How does a small protein grip a surface made mostly of greasy side chains, with only scattered charges to steer by? That is the problem posed by this largely helical site on YdfG, an NADP-dependent 3-hydroxy acid dehydrogenase from the Terrabacteria group.

Target sequence: MKIAIVTGASSGLGAAFVRRLDALGGLDEIWGVARRGERMEALAAELRTPMRPLALDLTRLESVENLRVLMRAEAPEVAVLVNAAGFGKFGTCAELTLQETCGMIDLNCRAAAALTAAVLPYMGRGSRVLEICSSAAFQPLPGFNVYAATKAFLLRYSRALRWEAAPRGIRVTAVCPGWIRTDFMDVARDTKNGRTVRSFPFAQRPETVARRALRNSRLLAVTTCGLPALVQRVASKFLPHCFIMACWEGLRRA

Starting three-helix minibinder: DFDYKEFMKKNFGVDWDELSPEEQEFMKAFLKLMQEYKEAEKNGGSEEEMKKFAKQFQKLLFA

Computed backbone of the complex, before any changes:
């Protein structure tokens, strides 16, 4: 049985990946992982490919262990893994709650790495891993600190994993989009610090990001899927990060 | 004279021709500003000059 696994599948970019994988075809099932099954059931009704909803809270390590047990029992061939589950909260270290800080680390870092490790034994030549990072990974961002740090973790993890998995013919891609028109912006602002960033005028469409990411995952270790993130990637390679942080602070305080 | 296509492909694996004409013009302006910044930095640019660059980059980096 040949499958894809998509985390964060119930909304936003994760749902866009599910729809794109369905459109590409060639899978027996798509396994969607999200906390709530309702949105996944509605999404499943749109697809030609059968979708298996896995209602799991990935901030709990037990959820990853439950997936490991299922994987061992069914031993599927995993053609594509998309780690799209994640969230961000604006705020300085002092402004974030402990739950917000730890929650971002648990979902964006621990869950992604643990899930990747759990799925990797069921992948083979031609299989692809897409780690959903962010352009926030390219540089430090005061007032978006923990989120940016978690995405830098995942970017570095993805690049090293690509090297490790290459002898098995498995391709690993860090997907680093800029702002995307999804619920992410609403969640990121839903904090006592919601006034940190007020506008995202160049938000990308999730369908475009998913399409480009899946195309580029055949060849590239890192993809930005569009201009805004590409600009940040170029800037972060050639400009001092303290200078970039100063530019960011000017925008954040405006 | 600057070969934007080769620069972007060599450093980032980006196919320049997949950018729209508007996106290409934006990237050209950004790369030119980066070049100007690096030249000023190399020549010991003043604190005031560097603050001027920071304002210009604010509009390009996080819009």
């Amino acid at each position: 049985m040949k499958i894809a696994i998509v985390t964060g599948a119930s909304s936003g970019l994760g749902a866009a990946f599910v729809r794109r994988l369905d459109a590409l075809g060639g899978l027996d099932e798509i396994w969607g992982v999200a906390r709530r099954g309702e949105r996944m059931e509605a999404l499943a009704a749109e697809l030609r490919t059968p979708m298996r909803p896995l209602a799991l809270d990935l901030t709990r390590l037990e959820s990853v262990e439950n997936l490991r047990v299922l994987m061992r029992a069914e031993a599927p061939e995993v053609a594509v893994l998309v780690n799209a589950a994640g969230f961000g909260k604006f705020g300085t270290c002092a402004e974030l709650t402990l739950q917000e800080t730890c929650g971002m680390i648990d979902l964006n870092c621990r869950a992604a790495a643990a899930l990747t490790a759990a799925v990797l034994p069921y992948m083979g030549r031609g299989s692809r891993v897409l780690e959903i990072c962010s352009s926030a990974a390219f540089q430090p961002l005061p007032g978006f600190n923990v989120y940016a740090a978690t995405k830098a973790f995942l970017l570095r993890y993805s690049r090293a994993l690509r090297w490790e998995a290459a002898p098995r013919g498995i391709r690993v891609t860090a997907v680093c989009p800029g702002w995307i028109r999804t619920d992410f912006m609403d969640v990121a602002r839903d904090t006592k610090n919601g006034r940190t960033v007020r506008s995202f005028p160049f938000a990308q469409r999730p369908e475009t990001v998913a399409r480009r990411a899946l195309r580029n995952s055949r060849l590239l270790a890192v993809t930005t899927c569009g201009l805004p993130a590409l600009v940040q990637r170029v800037a972060s390679k050639f400009l001092p990060h303290c200078f970039i942080m100063a530019c960011w602070e000017g925008l954040r305080r405006a | 004279d600057f070969d934007y296509k080769e620069f972007m492909k060599k450093n980032f694996g980006v196919d320049w021709d997949e950018l729209s004409p508007e996106e290409q013009e934006f990237m050209k302006a950004f790369l030119k500003l980066m070049q100007e910044y690096k030249e000023a930095e190399k020549n010991g640019g003043s604190e005031e000059e560097m603050k001027k660059f920071a304002k210009q980059f604010q509009k390009l980096l996080f819009a």

Residues numbered up to 63 belong to the binder, and all higher numbers to the target. Every structure and outcome here comes from computation, and none has been measured. Each design is made from the running best and compared with it.

## Design 1

Is binding to the target diminished in the M8->S/E23->A/F30->Q variant?

Prediction: Yes, greatly diminished, with no reliable bound structure. In the starting design, M8 rests against target L230, E23 against L227, and F30 against V231, V234 and A235. Smaller or more polar replacements probably cover this nonpolar helix poorly, though no single substitution can be blamed.

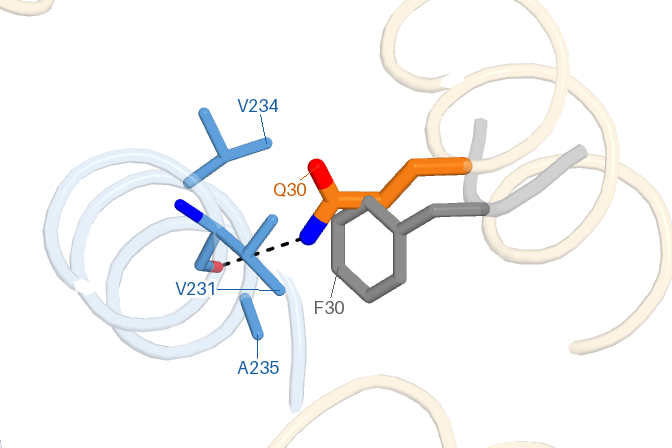
F30->Q beside target V231, V234 and A235, with the old side chain gray, the new one orange and target residues blue. Throughout, dashed lines are the polar contacts of just the one model drawn; a bond that most other predictions lack is treated as absent in the text.

## Design 2

Is Y37->R/F57->V affinity-enhancing, affinity-reducing or neutral?

Prediction: Strongly affinity-reducing. Y37 on helix 2 and F57 on helix 3 converge on target L239 and F243, with Y37 also meeting P240. The variant cannot be placed with confidence; trading these rings for a charge and a short branch likely undoes their nonpolar cluster.

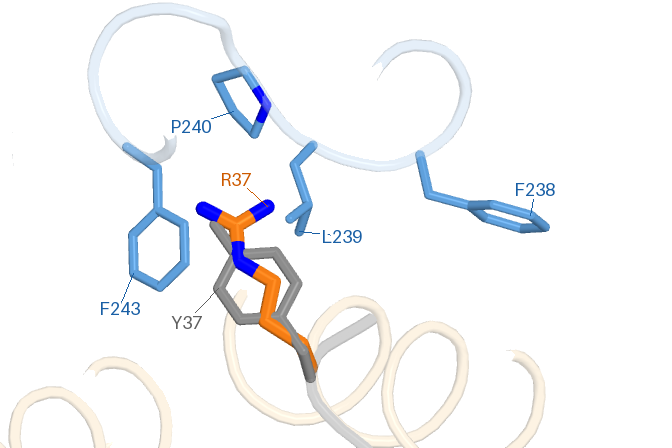
Y37->R with target F238, L239, P240 and F243.

## Design 3

If we swap in E23->I/L60->S, does the binder hold on any differently?

Prediction: Yes, it loses much of its hold, and its placement becomes uncertain. Beforehand, E23 lies against target L227 and L60 only grazes V231. These modest contacts do not explain so large a loss.

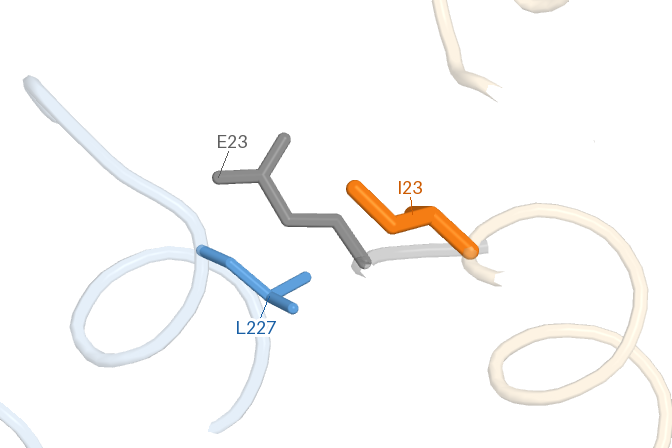
E23->I next to target L227.

## Design 4

Does K38->I/F62->L/A63->I bind more tightly or more loosely than the running best?

Prediction: Neither; it binds about as well, and the starting design stays. Position 38 loses its hydrogen bond to the target's F238 backbone. Where F62 meets L141, Q232, I244, W248 and L251, leucine keeps only L251. The terminal I63 settles against P201, perhaps offsetting those losses.

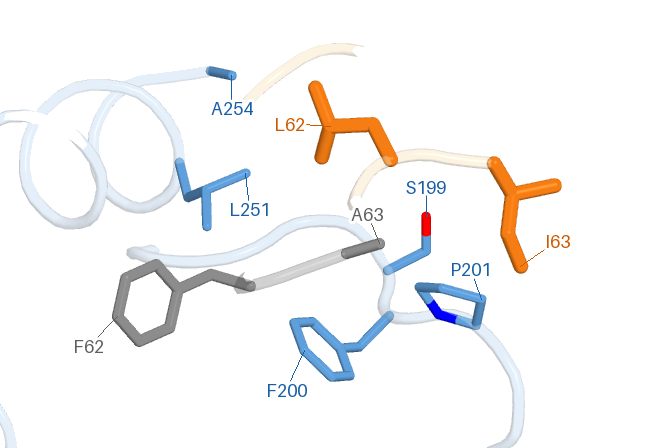
F62->L/A63->I near target F200, P201 and L251, with the old binder laid onto the new pose.

## Design 5

A54->I/L61->I: keep or toss, binding-wise?

Prediction: Keep; binding improves, making this the running best. On helix 3, A54 reaches only target F243, whereas isoleucine also reaches A246 and C247. Position 61 moves from faint contact with V231, Q232 and A235 to lie against F200 and L251, while F62 loses W248. Fuller nonpolar packing plausibly explains the gain, which belongs to the pair.

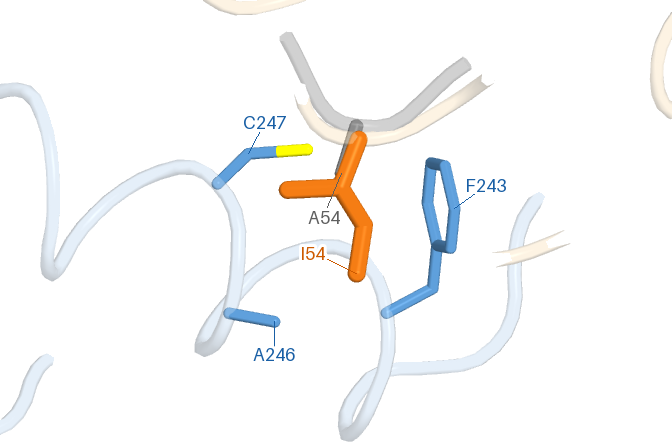
A54->I with target F243, A246 and C247.

## Design 6

Is binding diminished in the E18->D/F57->L/I61->L variant?

Prediction: Yes, sharply. In the binder's loop, the shorter D18 keeps a salt bridge to target R215 but loses the one to R212. L57 retains L239 without F243, and L61 exchanges F200 and L251 for V231. K38's hydrogen bond and I54's contact with A246 also go, suggesting a shifted fit that new contacts from M50 and F53 cannot repair.

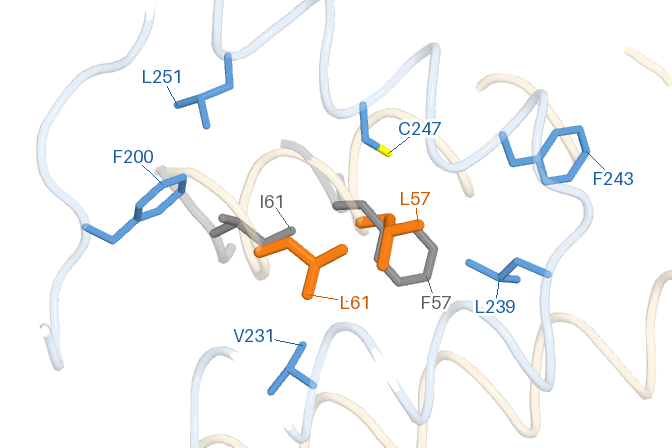
F57->L/I61->L among target F200, V231, L239, F243 and L251.

## Design 7

How would you classify the effect of E18->D/F57->M/Q58->E on affinity?

Prediction: Strongly affinity-reducing. D18 stays engaged, bridging to target R215 and hydrogen-bonding with R212 and N216. On helix 3, however, M57 loses the ring's close fit against L239 and F243, and E58 loses glutamine's hydrogen bond to the C247 backbone. Charged glutamate cannot donate such a bond and may suit these nonpolar surroundings poorly.

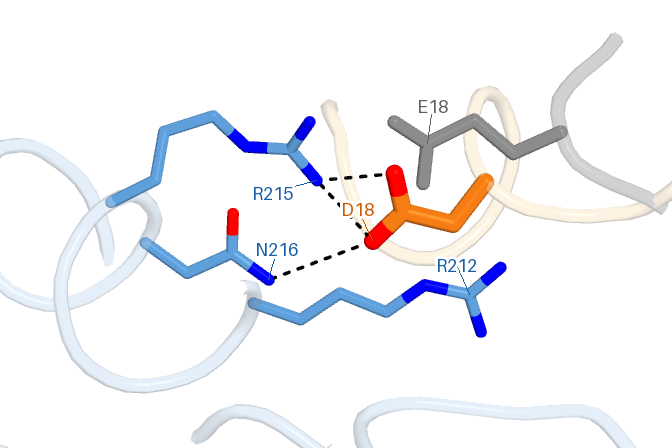
E18->D with target R212, R215 and N216.

## Design 8

With M34->I/K38->H/F57->M swapped in, does the binder's hold change?

Prediction: Not really; it is about the same, and the running best stands. I34 keeps target L239 but gives up V234 and F238. H38 preserves the hydrogen bond to the F238 backbone, and M57 keeps F243 while trading L239 for C247. Broadly conserved chemistry may be why the set is tolerated.

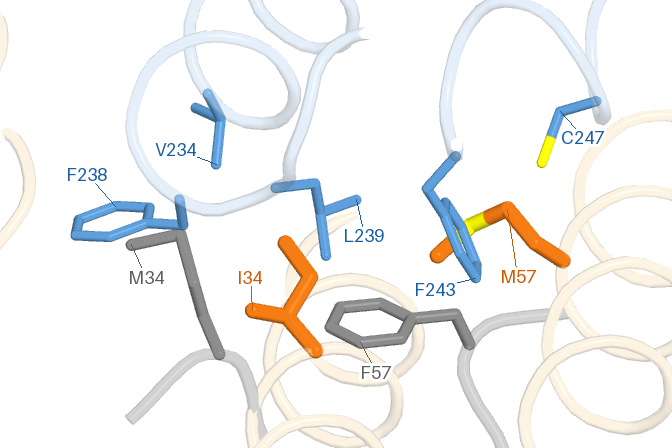
M34->I/F57->M beside target V234, F238, L239, F243 and C247.

## Design 9

Could you tell me whether M34->E/Y37->E/K38->A binds more tightly or more loosely?

Prediction: Far more loosely, and no dependable complex emerges. In the running best, this face of helix 2 covers target V234, F238, L239, P240 and F243. Burying glutamates there is probably costly, and alanine cannot supply K38's side-chain hydrogen bond.

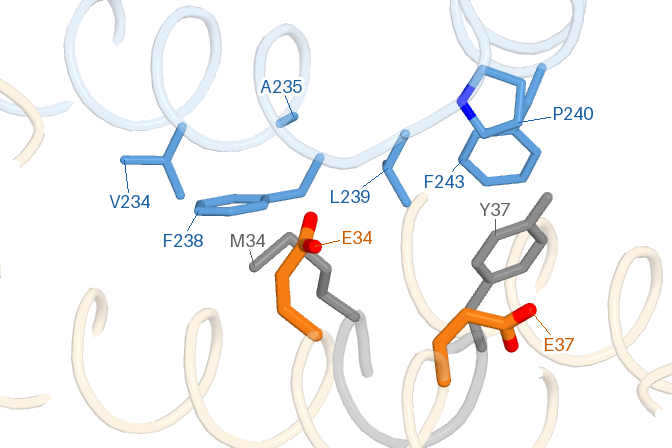
M34->E/Y37->E facing target V234, F238, L239, P240 and F243.

## Design 10

E22->K/F26->H: keep or toss?

Prediction: Either. Binding is essentially unaffected, so the running best is retained. K22 leans on target F202, which glutamate only brushes. H26 keeps F202 and L227 but loses F200 and V231. Contacts elsewhere come and go, suggesting that the interface can adjust to a more polar ring early in helix 2.

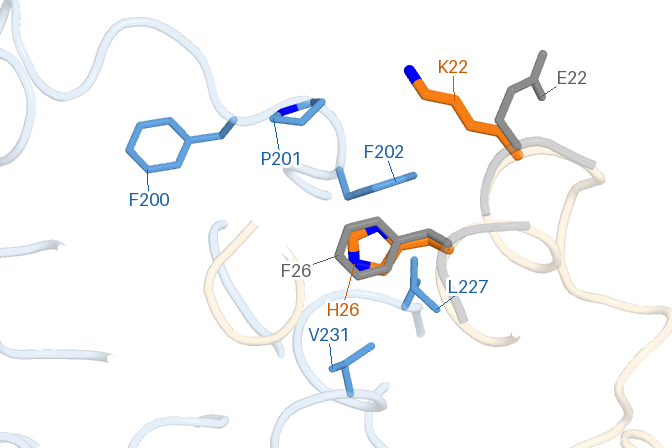
E22->K/F26->H near target F200, F202, L227 and V231.

## Design 11

Does F7->V/E22->L/F53->V diminish binding?

Prediction: Yes, severely, leaving no trustworthy bound arrangement. Before the change, F7 on helix 1 meets target F238, F53 on helix 3 meets F243, and E22 skims F202. Valine is shorter than phenylalanine and less comfortable in helices, so both packing and fold may suffer.

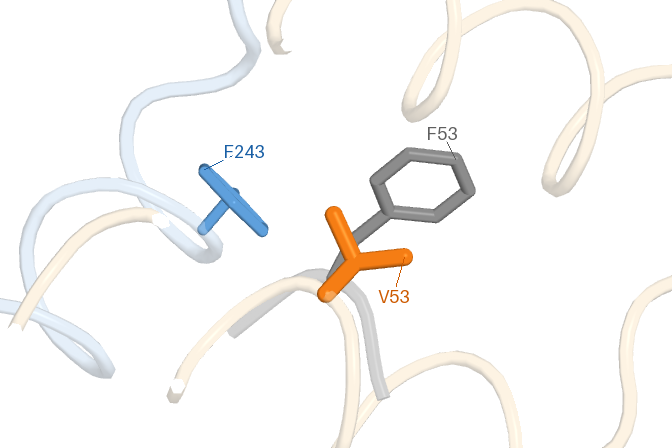
F53->V next to target F243.

## Design 12

Does L31->K/I61->V count as affinity-enhancing, affinity-reducing or neutral?

Prediction: Affinity-reducing, by a wide margin, with the binder's position unresolved. Valine shortens the side chain that reaches target F200 and L251. L31 makes only glancing contact with V234, so lysine might instead disturb the binder's own core; the contacts cannot settle this.

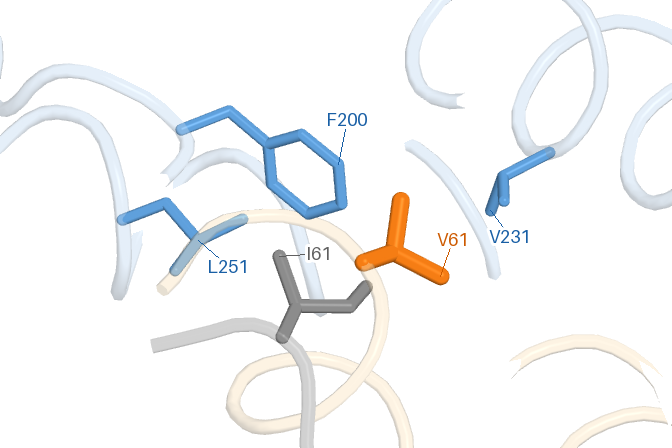
I61->V with target F200, V231 and L251, the variant laid onto the earlier design's pose.

## Design 13

If we introduce M34->I/E49->Q/Q56->E, does the binder grip any differently?

Prediction: Yes, it holds on better and becomes the running best. I34 keeps target F238 and L239 while releasing V234. Positions 49 and 56 on helix 3 have no lasting contact with the target before or after. The contacts therefore leave the gain unexplained, and M34->I also appears in the neutral design 8.

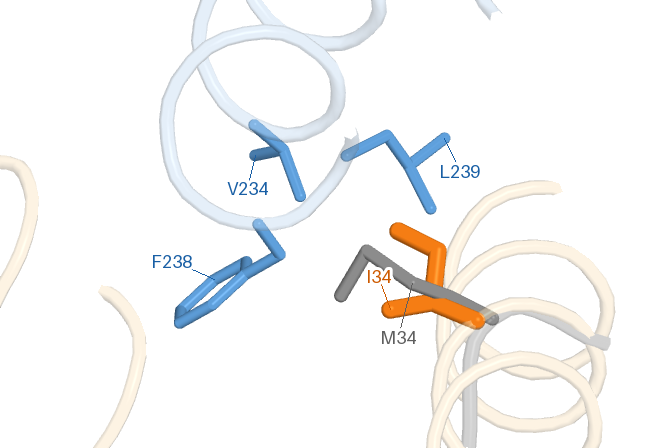
M34->I beside target V234, F238 and L239.

## Design 14

Would M8->N/V14->W/I61->W bind more tightly or more loosely than the running best?

Prediction: Much more loosely. M8 and V14 both cover target L230; N8 disengages, and W14 turns to N216 and L219. W61 leaves F200 for P201, F202, P228 and V231. Meanwhile I34 loses F238, Y37 loses P240 and I54 loses A246, so the bulky rings may find new partners at the expense of the overall fit.

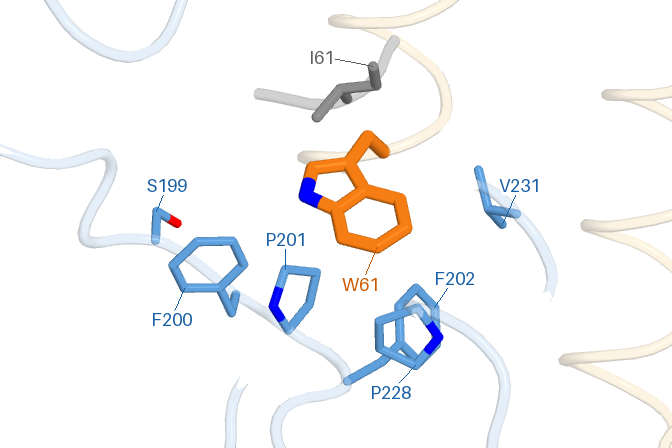
I61->W among target F200, P201, F202, P228 and V231.

## Design 15

F57->M/Q58->G/K59->L: keep or toss, as far as binding goes?

Prediction: Keep; binding improves, and this is now the running best. M57 preserves contact with target L239 and F243. G58 gives up the hydrogen bond to C247, and L59 brushes L251, where lysine has no stable contact. I61 shifts from F200 to A235, F62 gains Q139, and K38 settles against F238. Removing the side chain at 58 may let helix 3 reseat, though that substitution is not isolated.

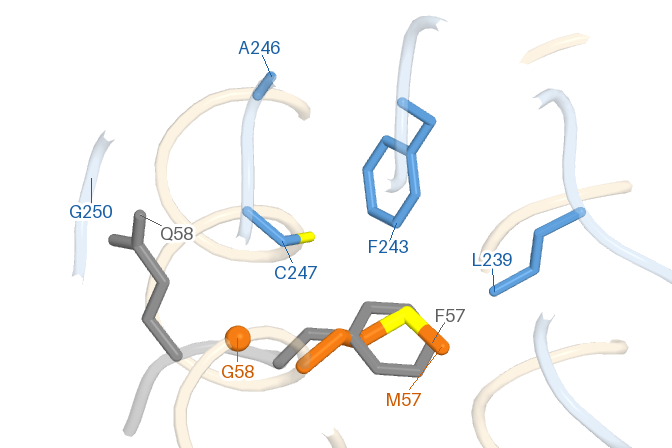
F57->M/Q58->G with target L239, F243, C247 and G250.

## Design 16

Is binding diminished with N11->W/E18->W/L60->Y?

Prediction: Yes, diminished. W11 adds target F238 to the existing K237 contact, and Y60, like leucine, only grazes V231. W18 forfeits the salt bridge to R215 and finds no steady partner. That loss, along with I34 leaving F238 and F62 leaving Q139, may outweigh the added packing and a new backbone hydrogen bond from I61 to Q232.

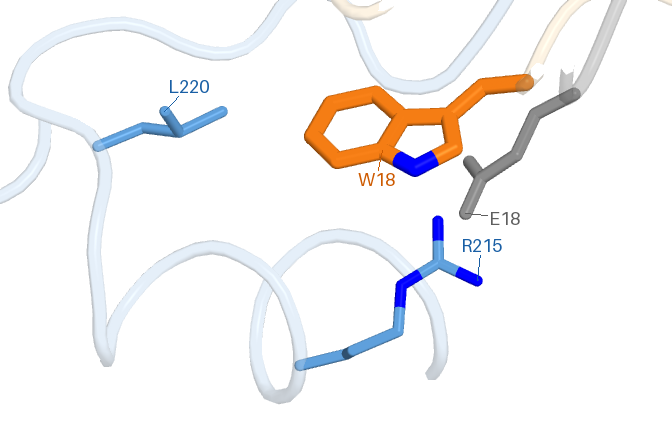
E18->W near target R215 and L220.

## Design 17

Enhancing, reducing or neutral: what does E23->M/I34->V/G58->F do to affinity?

Prediction: Strongly affinity-reducing, with no credible docked structure. In the running best, E23 meets target L227, I34 meets F238 and L239, and G58 sits close to C247 and L251. Phenylalanine may crowd that gap while valine underfills position 34.

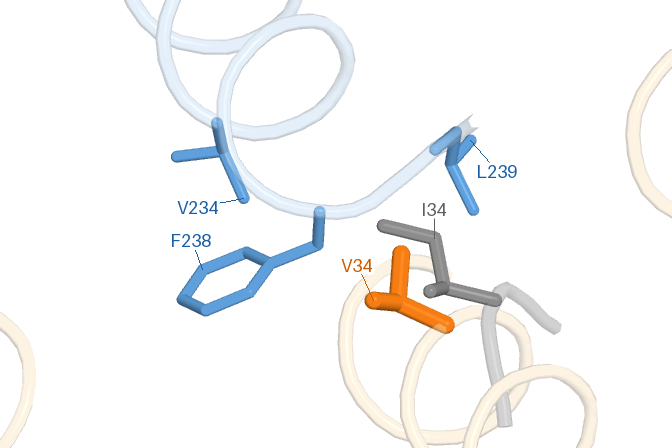
I34->V with target V234, F238 and L239.

## Design 18

Does swapping in F12->D/F53->Y/A63->N change the binder's hold?

Prediction: Yes, much of it is lost. F12 on helix 1 nestles among target L230, R233, V234, K237 and F238, with a backbone hydrogen bond to R233. D12 offers just a salt bridge to R233, probably a poor exchange for that packing. Y53 still meets F243, and position 63 stays marginal.

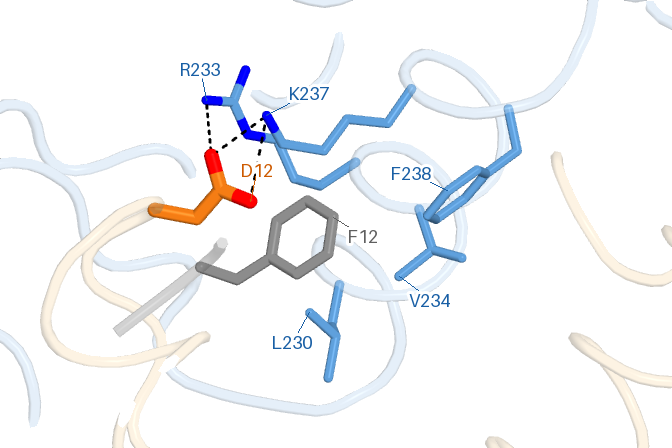
F12->D among target L230, R233, V234, K237 and F238.

## What does this target want from a binder?

The overall best is design 15, predicted to bind far better than the start. It carries M34->I/E49->Q/A54->I/Q56->E/F57->M/Q58->G/K59->L/L61->I.

Final sequence: DFDYKEFMKKNFGVDWDELSPEEQEFMKAFLKLIQEYKEAEKNGGSEEQMKKFIKEMGLLIFA

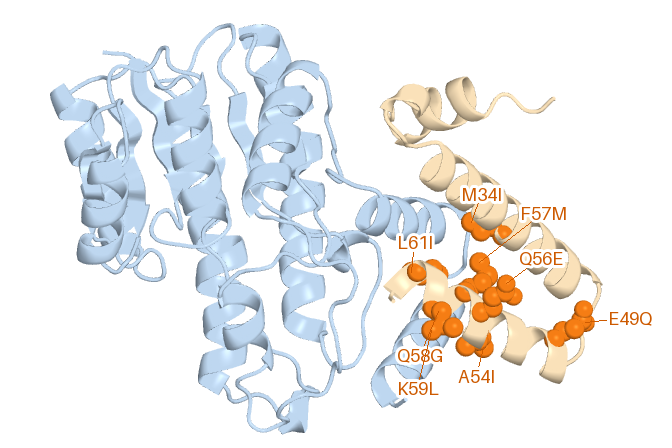
The final complex, with the target pale blue, the binder pale orange and side chains that differ from the start as orange spheres.

The predictions favor a broad nonpolar face spanning all three helices. Aromatic F7, F12, F30, Y37 and F53, supported by M8, V14 and M27, cover the target from L230 to F243, while F62 reaches the patch around L141, W248 and L251. Between them, medium-sized hydrophobic side chains fare best: isoleucine at 34, 54 and 61, and methionine at 57 when accompanied by glycine at 58 and leucine at 59. The favored polar contacts are E18's salt bridge to target R215 and K38's hydrogen bond to the F238 backbone, although 38, like 26 and 62, tolerates change in some combinations.

The predictions disfavor charges at 12, 31, 34 and 37, valine in place of larger nonpolar residues, and bulky rings at 14, 18, 58 and 61. Because the substitutions come in groups, each preference is an inference: F57->M itself appears in worse, unchanged and better designs.